# Minibinder variants against bacterial GTP pyrophosphokinase

Target, GTP pyrophosphokinase: MLEKALILAAKAHTGQVDKGGAPYILHPIRVMLACEGEKEKIVALLHDTLEDTALTAADLRRAGFPEEIVQAVCCLTRGQKEDYMDYIARICENALAARVKYADLQDNLDIRRIPNPTERDFARIRKYEQAMKRITRSVKGGREHGALDTGTL

Starting binder: MTREEFEREKEKAIDEASDEFEAILNVFEDITLEGVIAGKYSPEEPKAVLELQKVIAKNERRVKRLRKRLR

A model of the two together, with the target as the first chain:
Amino acid sequence: MLEKALILAAKAHTGQVDKGGAPYILHPIRVMLACEGEKEKIVALLHDTLEDTALTAADLRRAGFPEEIVQAVCCLTRGQKEDYMDYIARICENALAARVKYADLQDNLDIRRIPNPTERDFARIRKYEQAMKRITRSVKGGREHGALDTGTL
Amino acid sequence: MTREEFEREKEKAIDEASDEFEAILNVFEDITLEGVIAGKYSPEEPKAVLELQKVIAKNERRVKRLRKRLR
Repeated sequence: MLEKALILAAKAHTGQVDKGGAPYILHPIRVMLACEGEKEKIVALLHDTLEDTALTAADLRRAGFPEEIVQAVCCLTRGQKEDYMDYIARICENALAARVKYADLQDNLDIRRIPNPTERDFARIRKYEQAMKRITRSVKGGREHGALDTGTL
Repeated sequence: MTREEFEREKEKAIDEASDEFEAILNVFEDITLEGVIAGKYSPEEPKAVLELQKVIAKNERRVKRLRKRLR
């Protein structure tokens, strides 16, 4: 399933680039590599597909992904009119989605991939830092054991 | 090793691994999105699948070694 998720995400994001001009698919790949569990890796690869591509939740089910995976990807997909911090709060209610969002925010906060950052870039970074604080509490609060690569617990 | 040093080294490992993925993904250039959804892509590309698995495993080992140095 992991390799299928990777190929599916790569094909779905074809032609998309990040702010620095690199292929967009490298972001889901980095998020996946930061996750330790196989379910987390699959969700990480797919996490932007419903938001940024023509893929639908029905497509993911038809491809054979378990409902837990599909629901986590849906959870990570922001509604068009959804307030950002309401979206983050909703993610905190899904442990699988929250673990993936932690890794996603960590990658988004990497300013090395933002050449000559503008005021809009700094505003976006401040928003992500706020979200990271909320997500970190959710991940840390729900974890009492385990060797996770989401940070020190 | 400090938390900041660990995170920096982990980011470097992930960057290197992601570069390896880009080259491997070109092997699947001729597959269509609908073909992947329907399970019509190449049933199994042994070398490409093995390379993907090797890159993931290599990255996990590097991060595990870094984590041991953190404590």

Nothing here is measured in an assay: all structures and effects on binding are a model's predictions.

## Binder helices 1 and 3

Methionine in place of Ile14, compared with the starting design, is predicted to reduce affinity for the target. On binder helix 1, Ile14 rests against the target's Arg30, Leu33 and Ala34. Methionine keeps Arg30 but trades the other two for Ile29, and binder Asp15 loses its salt bridges to target Arg112 and Arg113. The flexible side chain may seat this stretch less well. The starting design remains the current lead.

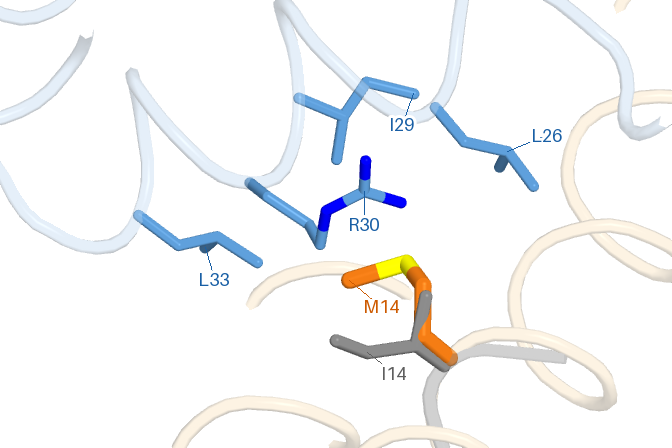
Methionine in place of Ile14 near target Leu26, Ile29, Arg30 and Leu33, with the old binder overlaid on the new pose (old side chain gray, new orange, target residues blue). Dashes in these pictures mark polar contacts in a single prediction; the text goes by what most predictions agree on, which may be fewer bonds.

With arginine in place of Gln53, the advantage in predicted binding goes to the variant. Gln53, on helix 3, hydrogen-bonds to the target's Glu3. Arginine forms salt bridges with both Glu3 and Glu38 and lies against Leu2, so a long, positive side chain appears well matched to this acidic patch. This variant becomes the current lead.

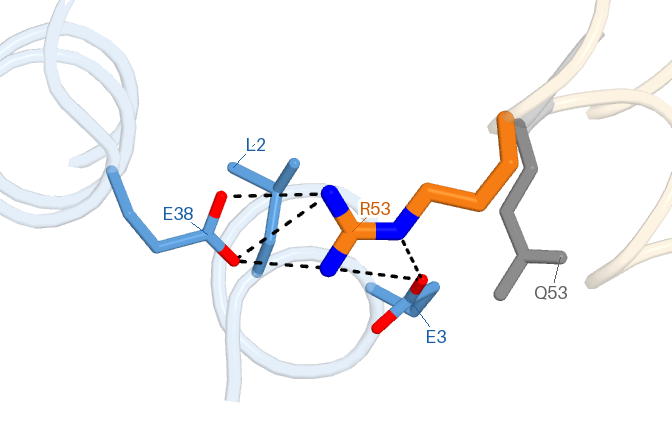
Arginine in place of Gln53, with target Leu2, Glu3 and Glu38.

The variant with glutamate in place of Arg53 and valine in place of Asn59 is predicted to be a weaker binder than the current lead. Glu53 gives up both salt bridges and puts a negative charge beside the target's Glu3, while Val59 touches target Leu33 as asparagine does. Helix 1 contacts also shift, with binder Phe21 leaving target Met32 and Leu33. Charge reversal is the likelier cause, though it is not tested alone.

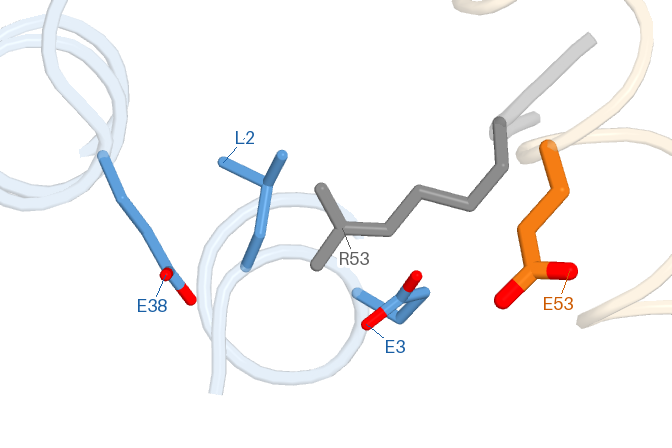
Glutamate in place of Arg53, with target Leu2, Glu3 and Glu38.

With aspartate in place of Glu7 and isoleucine in place of Glu22, predicted affinity is far lower. In the current lead, these helix 1 residues respectively hydrogen-bond to the target's Gln106 and lie against its Leu26. The variant has no reliably placed complex, so its contacts cannot be read. Aspartate may be too short for the hydrogen bond, or branched isoleucine may fit poorly.

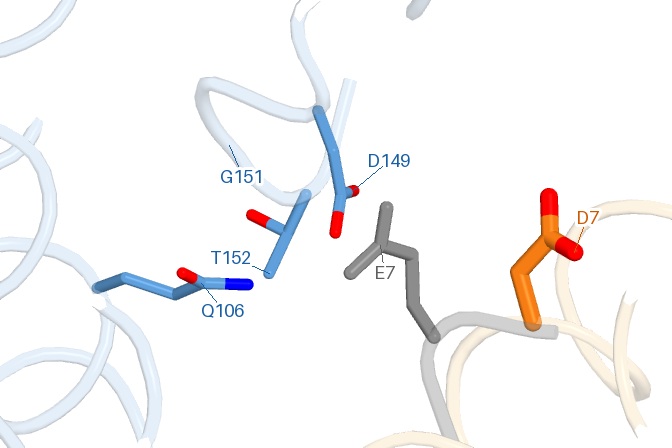
Aspartate in place of Glu7, overlaid on the earlier design's pose, with target Gln106, Asp149, Gly151 and Thr152.

Computationally, the binder carrying asparagine in place of Phe6 and phenylalanine in place of Ile56 binds much less favorably than the current lead. Phe6 on helix 1 has no lasting contact with the target, whereas Ile56 on helix 3 meets target Met32. The model cannot dock the variant with confidence. A ring at 56 could crowd the interface, and a polar residue at 6 could disturb the binder's own fold.

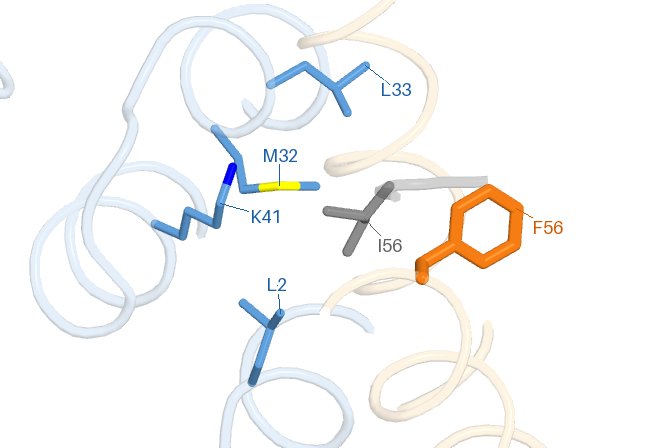
Phenylalanine in place of Ile56, overlaid on the earlier design's pose, with target Leu2, Met32, Leu33 and Lys41.

Threonine in place of Ser18 is predicted to roughly preserve affinity. The serine on helix 1 only grazes the target's Leu26, Ile29, Arg30 and Leu33. Threonine, larger by a methyl group, settles against the first three, and binder Asn59 gains a hydrogen bond to the backbone of target Leu33. The closer fit brings no clear benefit, and the change is not kept.

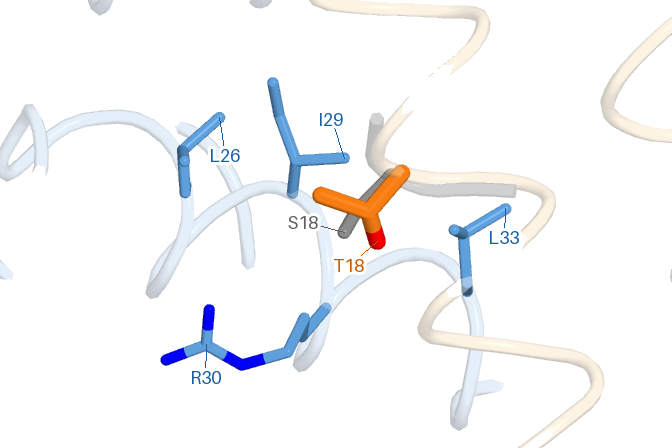
Threonine in place of Ser18, with target Leu26, Ile29, Arg30 and Leu33.

Against a variant with leucine in place of Phe6, phenylalanine in place of Tyr41 and phenylalanine in place of Leu52, the current lead has the advantage in predicted binding. Position 6 still makes no stable target contact. Phe41, in a binder loop, presses on the target's Lys4 and Ile7, which tyrosine only brushes. On helix 3, Phe52 keeps target Leu6 but loses Glu3. The ring may suit that spot less than leucine, but no single change can be blamed.

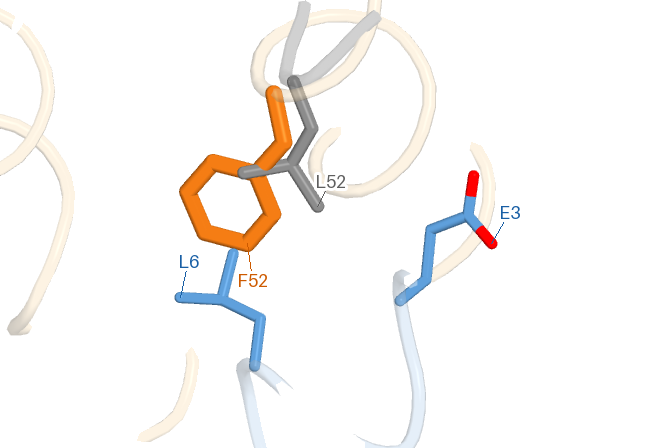
Phenylalanine in place of Leu52, with target Glu3 and Leu6.

The variant with serine in place of Glu60 is predicted to be a much weaker binder than the current lead. Glu60 on helix 3 forms a salt bridge with the target's Lys41, and serine has neither the charge nor the reach to replace it. No dependable binding pose emerges, which suggests that this ion pair helps anchor the helix.

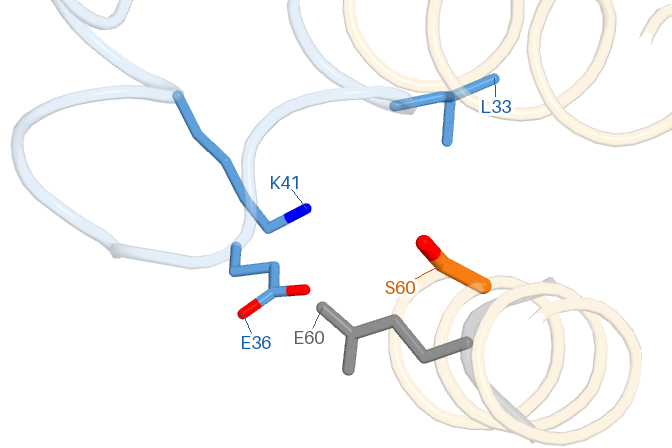
Serine in place of Glu60, overlaid on the earlier design's pose, with target Leu33, Glu36 and Lys41.

## The middle of binder helix 1

With methionine in place of Ile14, threonine in place of Ser18 and leucine in place of Phe21, predicted affinity is higher. Met14 now lies on the target's Arg30 and Leu33, and Thr18 on Leu26 and Ile29. Leu21 keeps phenylalanine's contacts with target Leu6 and Ile29 but gives up Met32 and Leu33. Nearby, binder Ala17 reaches target Leu33 and binder Leu25 reaches target Ile7.

Individually, and in earlier designs, Met14 is unfavorable and Thr18 neutral. The smaller residue at 21 may let the helix settle in a way that suits them, but Leu21 is never tested alone, so the gain belongs to the combination. All three changes enter the current lead.

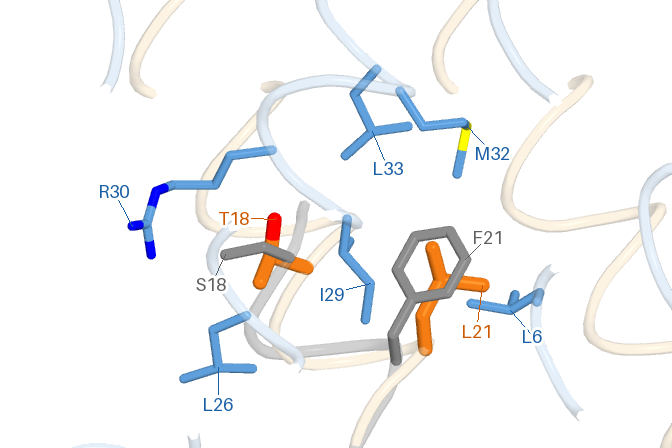
Leucine in place of Phe21 and threonine in place of Ser18, with target Leu6, Leu26, Ile29, Arg30, Met32 and Leu33.

In the model, the binder carrying tyrosine in place of Leu21 and methionine in place of Leu25 binds far less favorably than the current lead. Tyr21 still touches the target's Leu6 and Ile29. Leu25 spans target Leu6, Ile7 and Ala10, whereas methionine retains only Ala10, and binder Ile31 and Glu60 lose packing against target Lys11 and Lys41, respectively. Poorer coverage of this nonpolar patch is a plausible cause, as is tyrosine's bulk and hydroxyl.

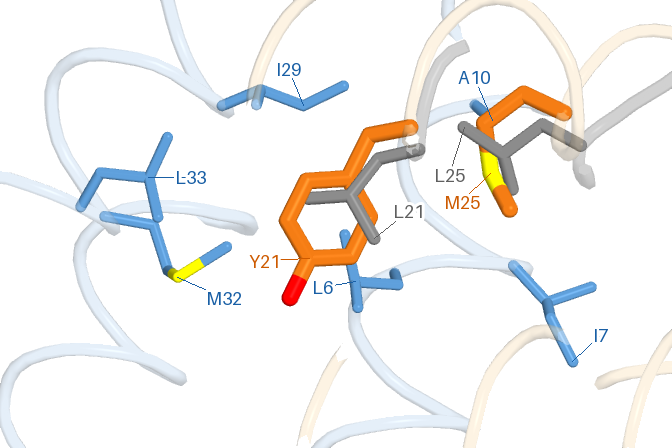
Tyrosine in place of Leu21 and methionine in place of Leu25, with target Leu6, Ile7, Ala10, Ile29, Met32 and Leu33.

## The end of binder helix 1 and helix 2

Aspartate in place of Phe28 together with valine in place of Ile37 is predicted to reduce affinity sharply. Phe28, at the end of helix 1, covers the target's Ile7 and makes a backbone hydrogen bond to Lys11. Aspartate holds neither, and binder Glu29 also loses its backbone bond to Lys11. On helix 2, Val37 keeps target Asp59 and Arg62 but loses Ala63 and a backbone bond to Lys4. Both changes remove nonpolar surface, and either could contribute.

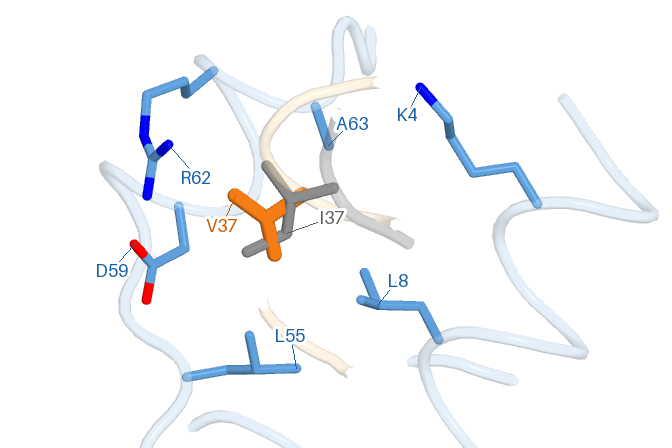
Valine in place of Ile37, with target Lys4, Leu8, Leu55, Asp59, Arg62 and Ala63.

With glutamine in place of Glu34, the advantage in predicted binding lies heavily with the current lead. Glu34 on helix 2 forms a salt bridge with the target's Arg62, although it also sits near the like-charged Asp59. Glutamine is similar in size but neutral, and the model finds no trustworthy pose for the variant. The attraction to Arg62 apparently outweighs any repulsion.

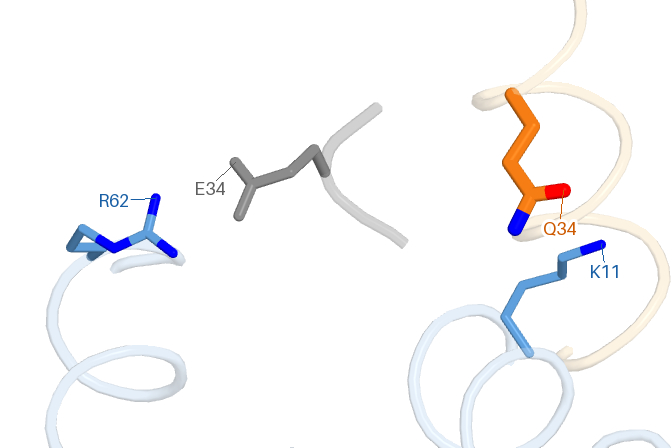
Glutamine in place of Glu34, overlaid on the earlier design's pose, with target Lys11 and Arg62.

The variant with tyrosine in place of Phe28 is expected to bind far more weakly than the current lead. Tyrosine keeps both the contact with the target's Ile7 and the backbone bond to Lys11. Binder Ile31 loses its packing on target Lys11, while binder Ile37 gains target Leu55. These small shifts do not explain so large a drop, though the added hydroxyl may be hard to accommodate.

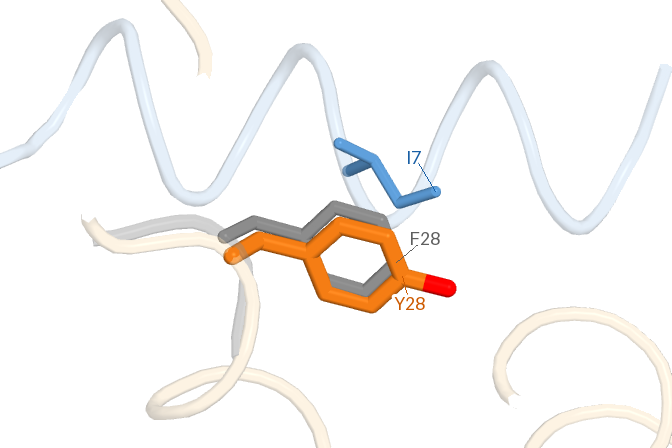
Tyrosine in place of Phe28, with target Ile7.

With tryptophan in place of binder Leu33, predicted affinity is about the same. This helix 2 leucine touches the target's Leu8, Lys11, Ala12 and Leu55. Tryptophan keeps Leu8 and Leu55 and exchanges the others for Asp59. The site seems to accept a large ring without rewarding it, and the current lead keeps leucine.

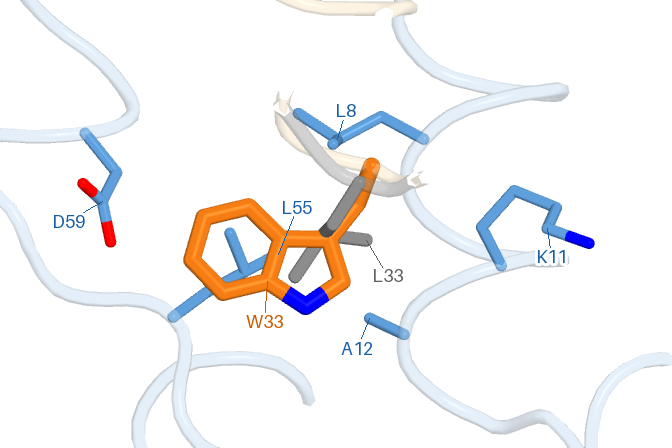
Tryptophan in place of binder Leu33, with target Leu8, Lys11, Ala12, Leu55 and Asp59.

By computation, the binder carrying arginine in place of Glu34 compares very unfavorably with the current lead. Arginine might in principle pair with the target's Asp59, but it replaces the salt bridge to Arg62 with a like charge, and the complex can no longer be placed reliably. Together with the glutamine result, this points to a need for negative charge at 34.

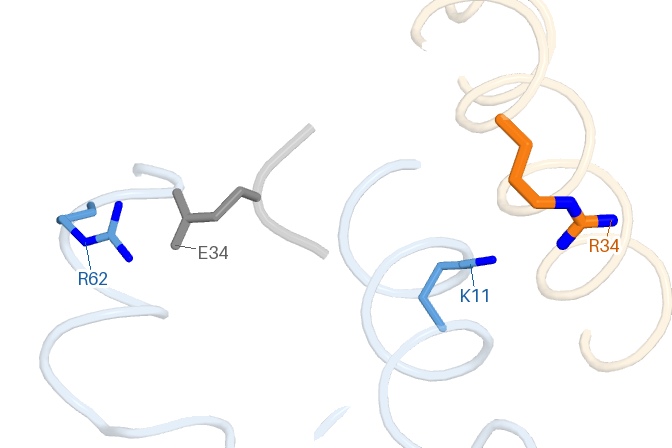
Arginine in place of Glu34, overlaid on the earlier design's pose, with target Lys11 and Arg62.

## Around the target's N-terminal helices

Lysine in place of Phe28 with isoleucine in place of Leu52 is predicted to reduce affinity greatly. Lys28 leaves the target's Ile7 and only skims Lys11, while binder Glu29 and Ile37 lose their backbone bonds to target Lys11 and Lys4, respectively. Ile52 keeps target Leu6 but swaps Ile7 for Glu3. The two changes are not separated, but every variant that replaces Phe28 with something more polar fares much worse, suggesting a preference for a wholly nonpolar side chain.

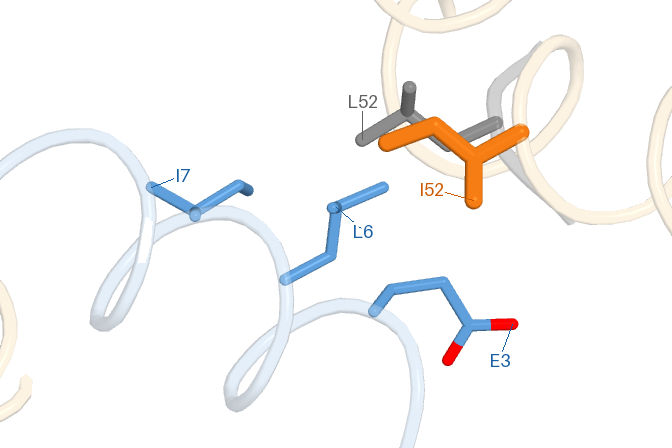
Isoleucine in place of Leu52, with target Glu3, Leu6 and Ile7.

With methionine in place of Glu22 and isoleucine in place of binder Leu33, the variant has the advantage in predicted binding. Met22 keeps glutamate's contact with the target's Leu26 and adds Ile25, while binder Thr18 comes off Leu26. Ile33 stays on target Lys11 and Ala12 but leaves Leu8 and Leu55. Replacing a charge with a flexible nonpolar side chain beside Ile25 and Leu26 could explain the gain, though neither change is isolated. Both enter the current lead.

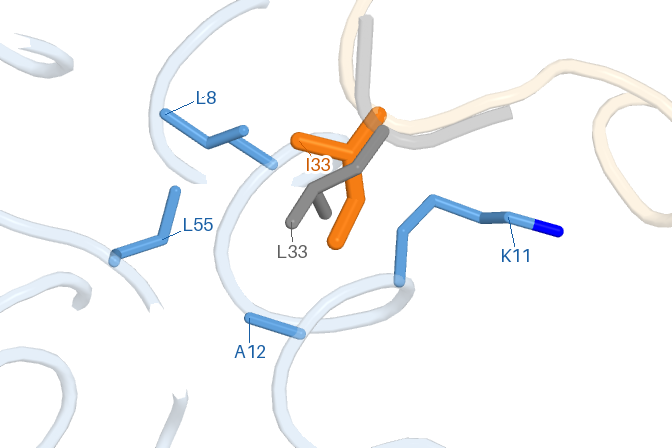
Isoleucine in place of binder Leu33, with target Leu8, Lys11, Ala12 and Leu55.

The variant with alanine in place of Ile31 and lysine in place of Glu44 is predicted to be neither clearly stronger nor weaker than the current lead. In the loop after helix 1, Ala31 loses isoleucine's packing against the target's Lys11 but keeps the backbone hydrogen bond, which may be the more useful interaction. Position 44 on helix 3 has no persistent target contact with either charge. Neither change is kept.

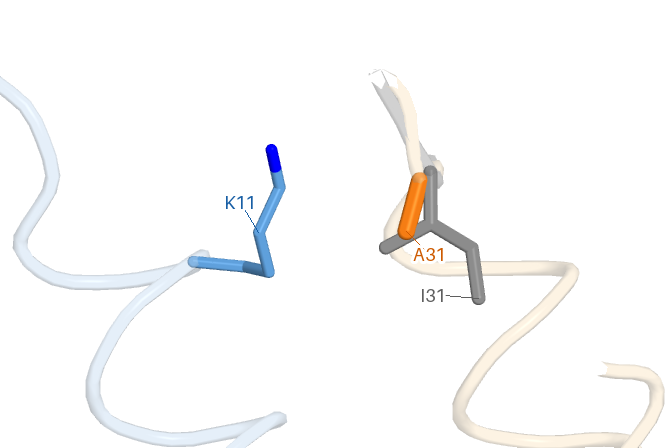
Alanine in place of Ile31, with target Lys11.

## The interface as a whole

The best design carries Met14, Thr18, Leu21, Met22, Ile33 and Arg53. It is predicted to bind far better than the starting design, and its interface is modelled with confidence.

Final binder: MTREEFEREKEKAMDEATDELMAILNVFEDITIEGVIAGKYSPEEPKAVLELRKVIAKNERRVKRLRKRLR

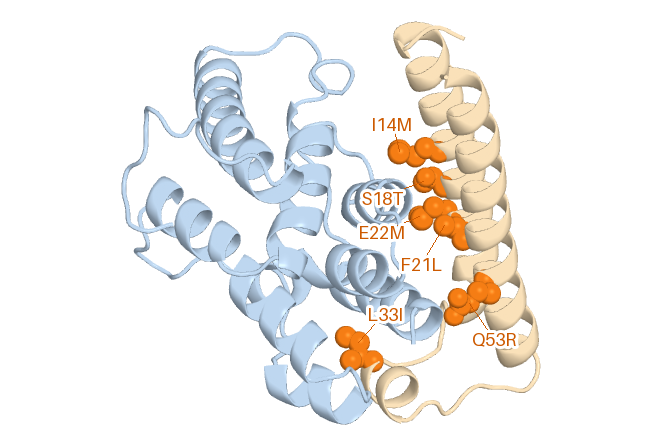
The final complex, with the target in pale blue, the binder in pale orange and side chains that differ from the start as orange spheres.

The predictions favor a nonpolar face over the target's N-terminal helices. Binder Leu21, Leu25, Phe28 and Leu52 together cover target Leu6, Ile7 and Ala10. Binder Met14, Thr18 and Met22 extend that face across target Ile25, Leu26, Ile29, Arg30 and Leu33, and binder Ile56 meets target Leu2 and Met32. Support for the residues at 14, 18, 21 and 22 comes only from combined changes.

Around this face, the predictions favor matched charges: arginine at binder position 53 for target Glu3 and Glu38, glutamate at 60 for Lys41, and glutamate at 34 for Arg62. The best design also keeps backbone hydrogen bonds from binder positions 28, 29 and 31 to target Lys11, and from 37 to Lys4. Binder positions 31, 33 and 44 appear more tolerant.

The predictions argue against removing the negative charge at binder position 34 or 60, or adding polarity at 28, even a single hydroxyl. With less certainty, since other changes accompany them, they also disfavor an acid at 53, tyrosine at 21, methionine at 25, valine at 37 and rings at 52 or 56.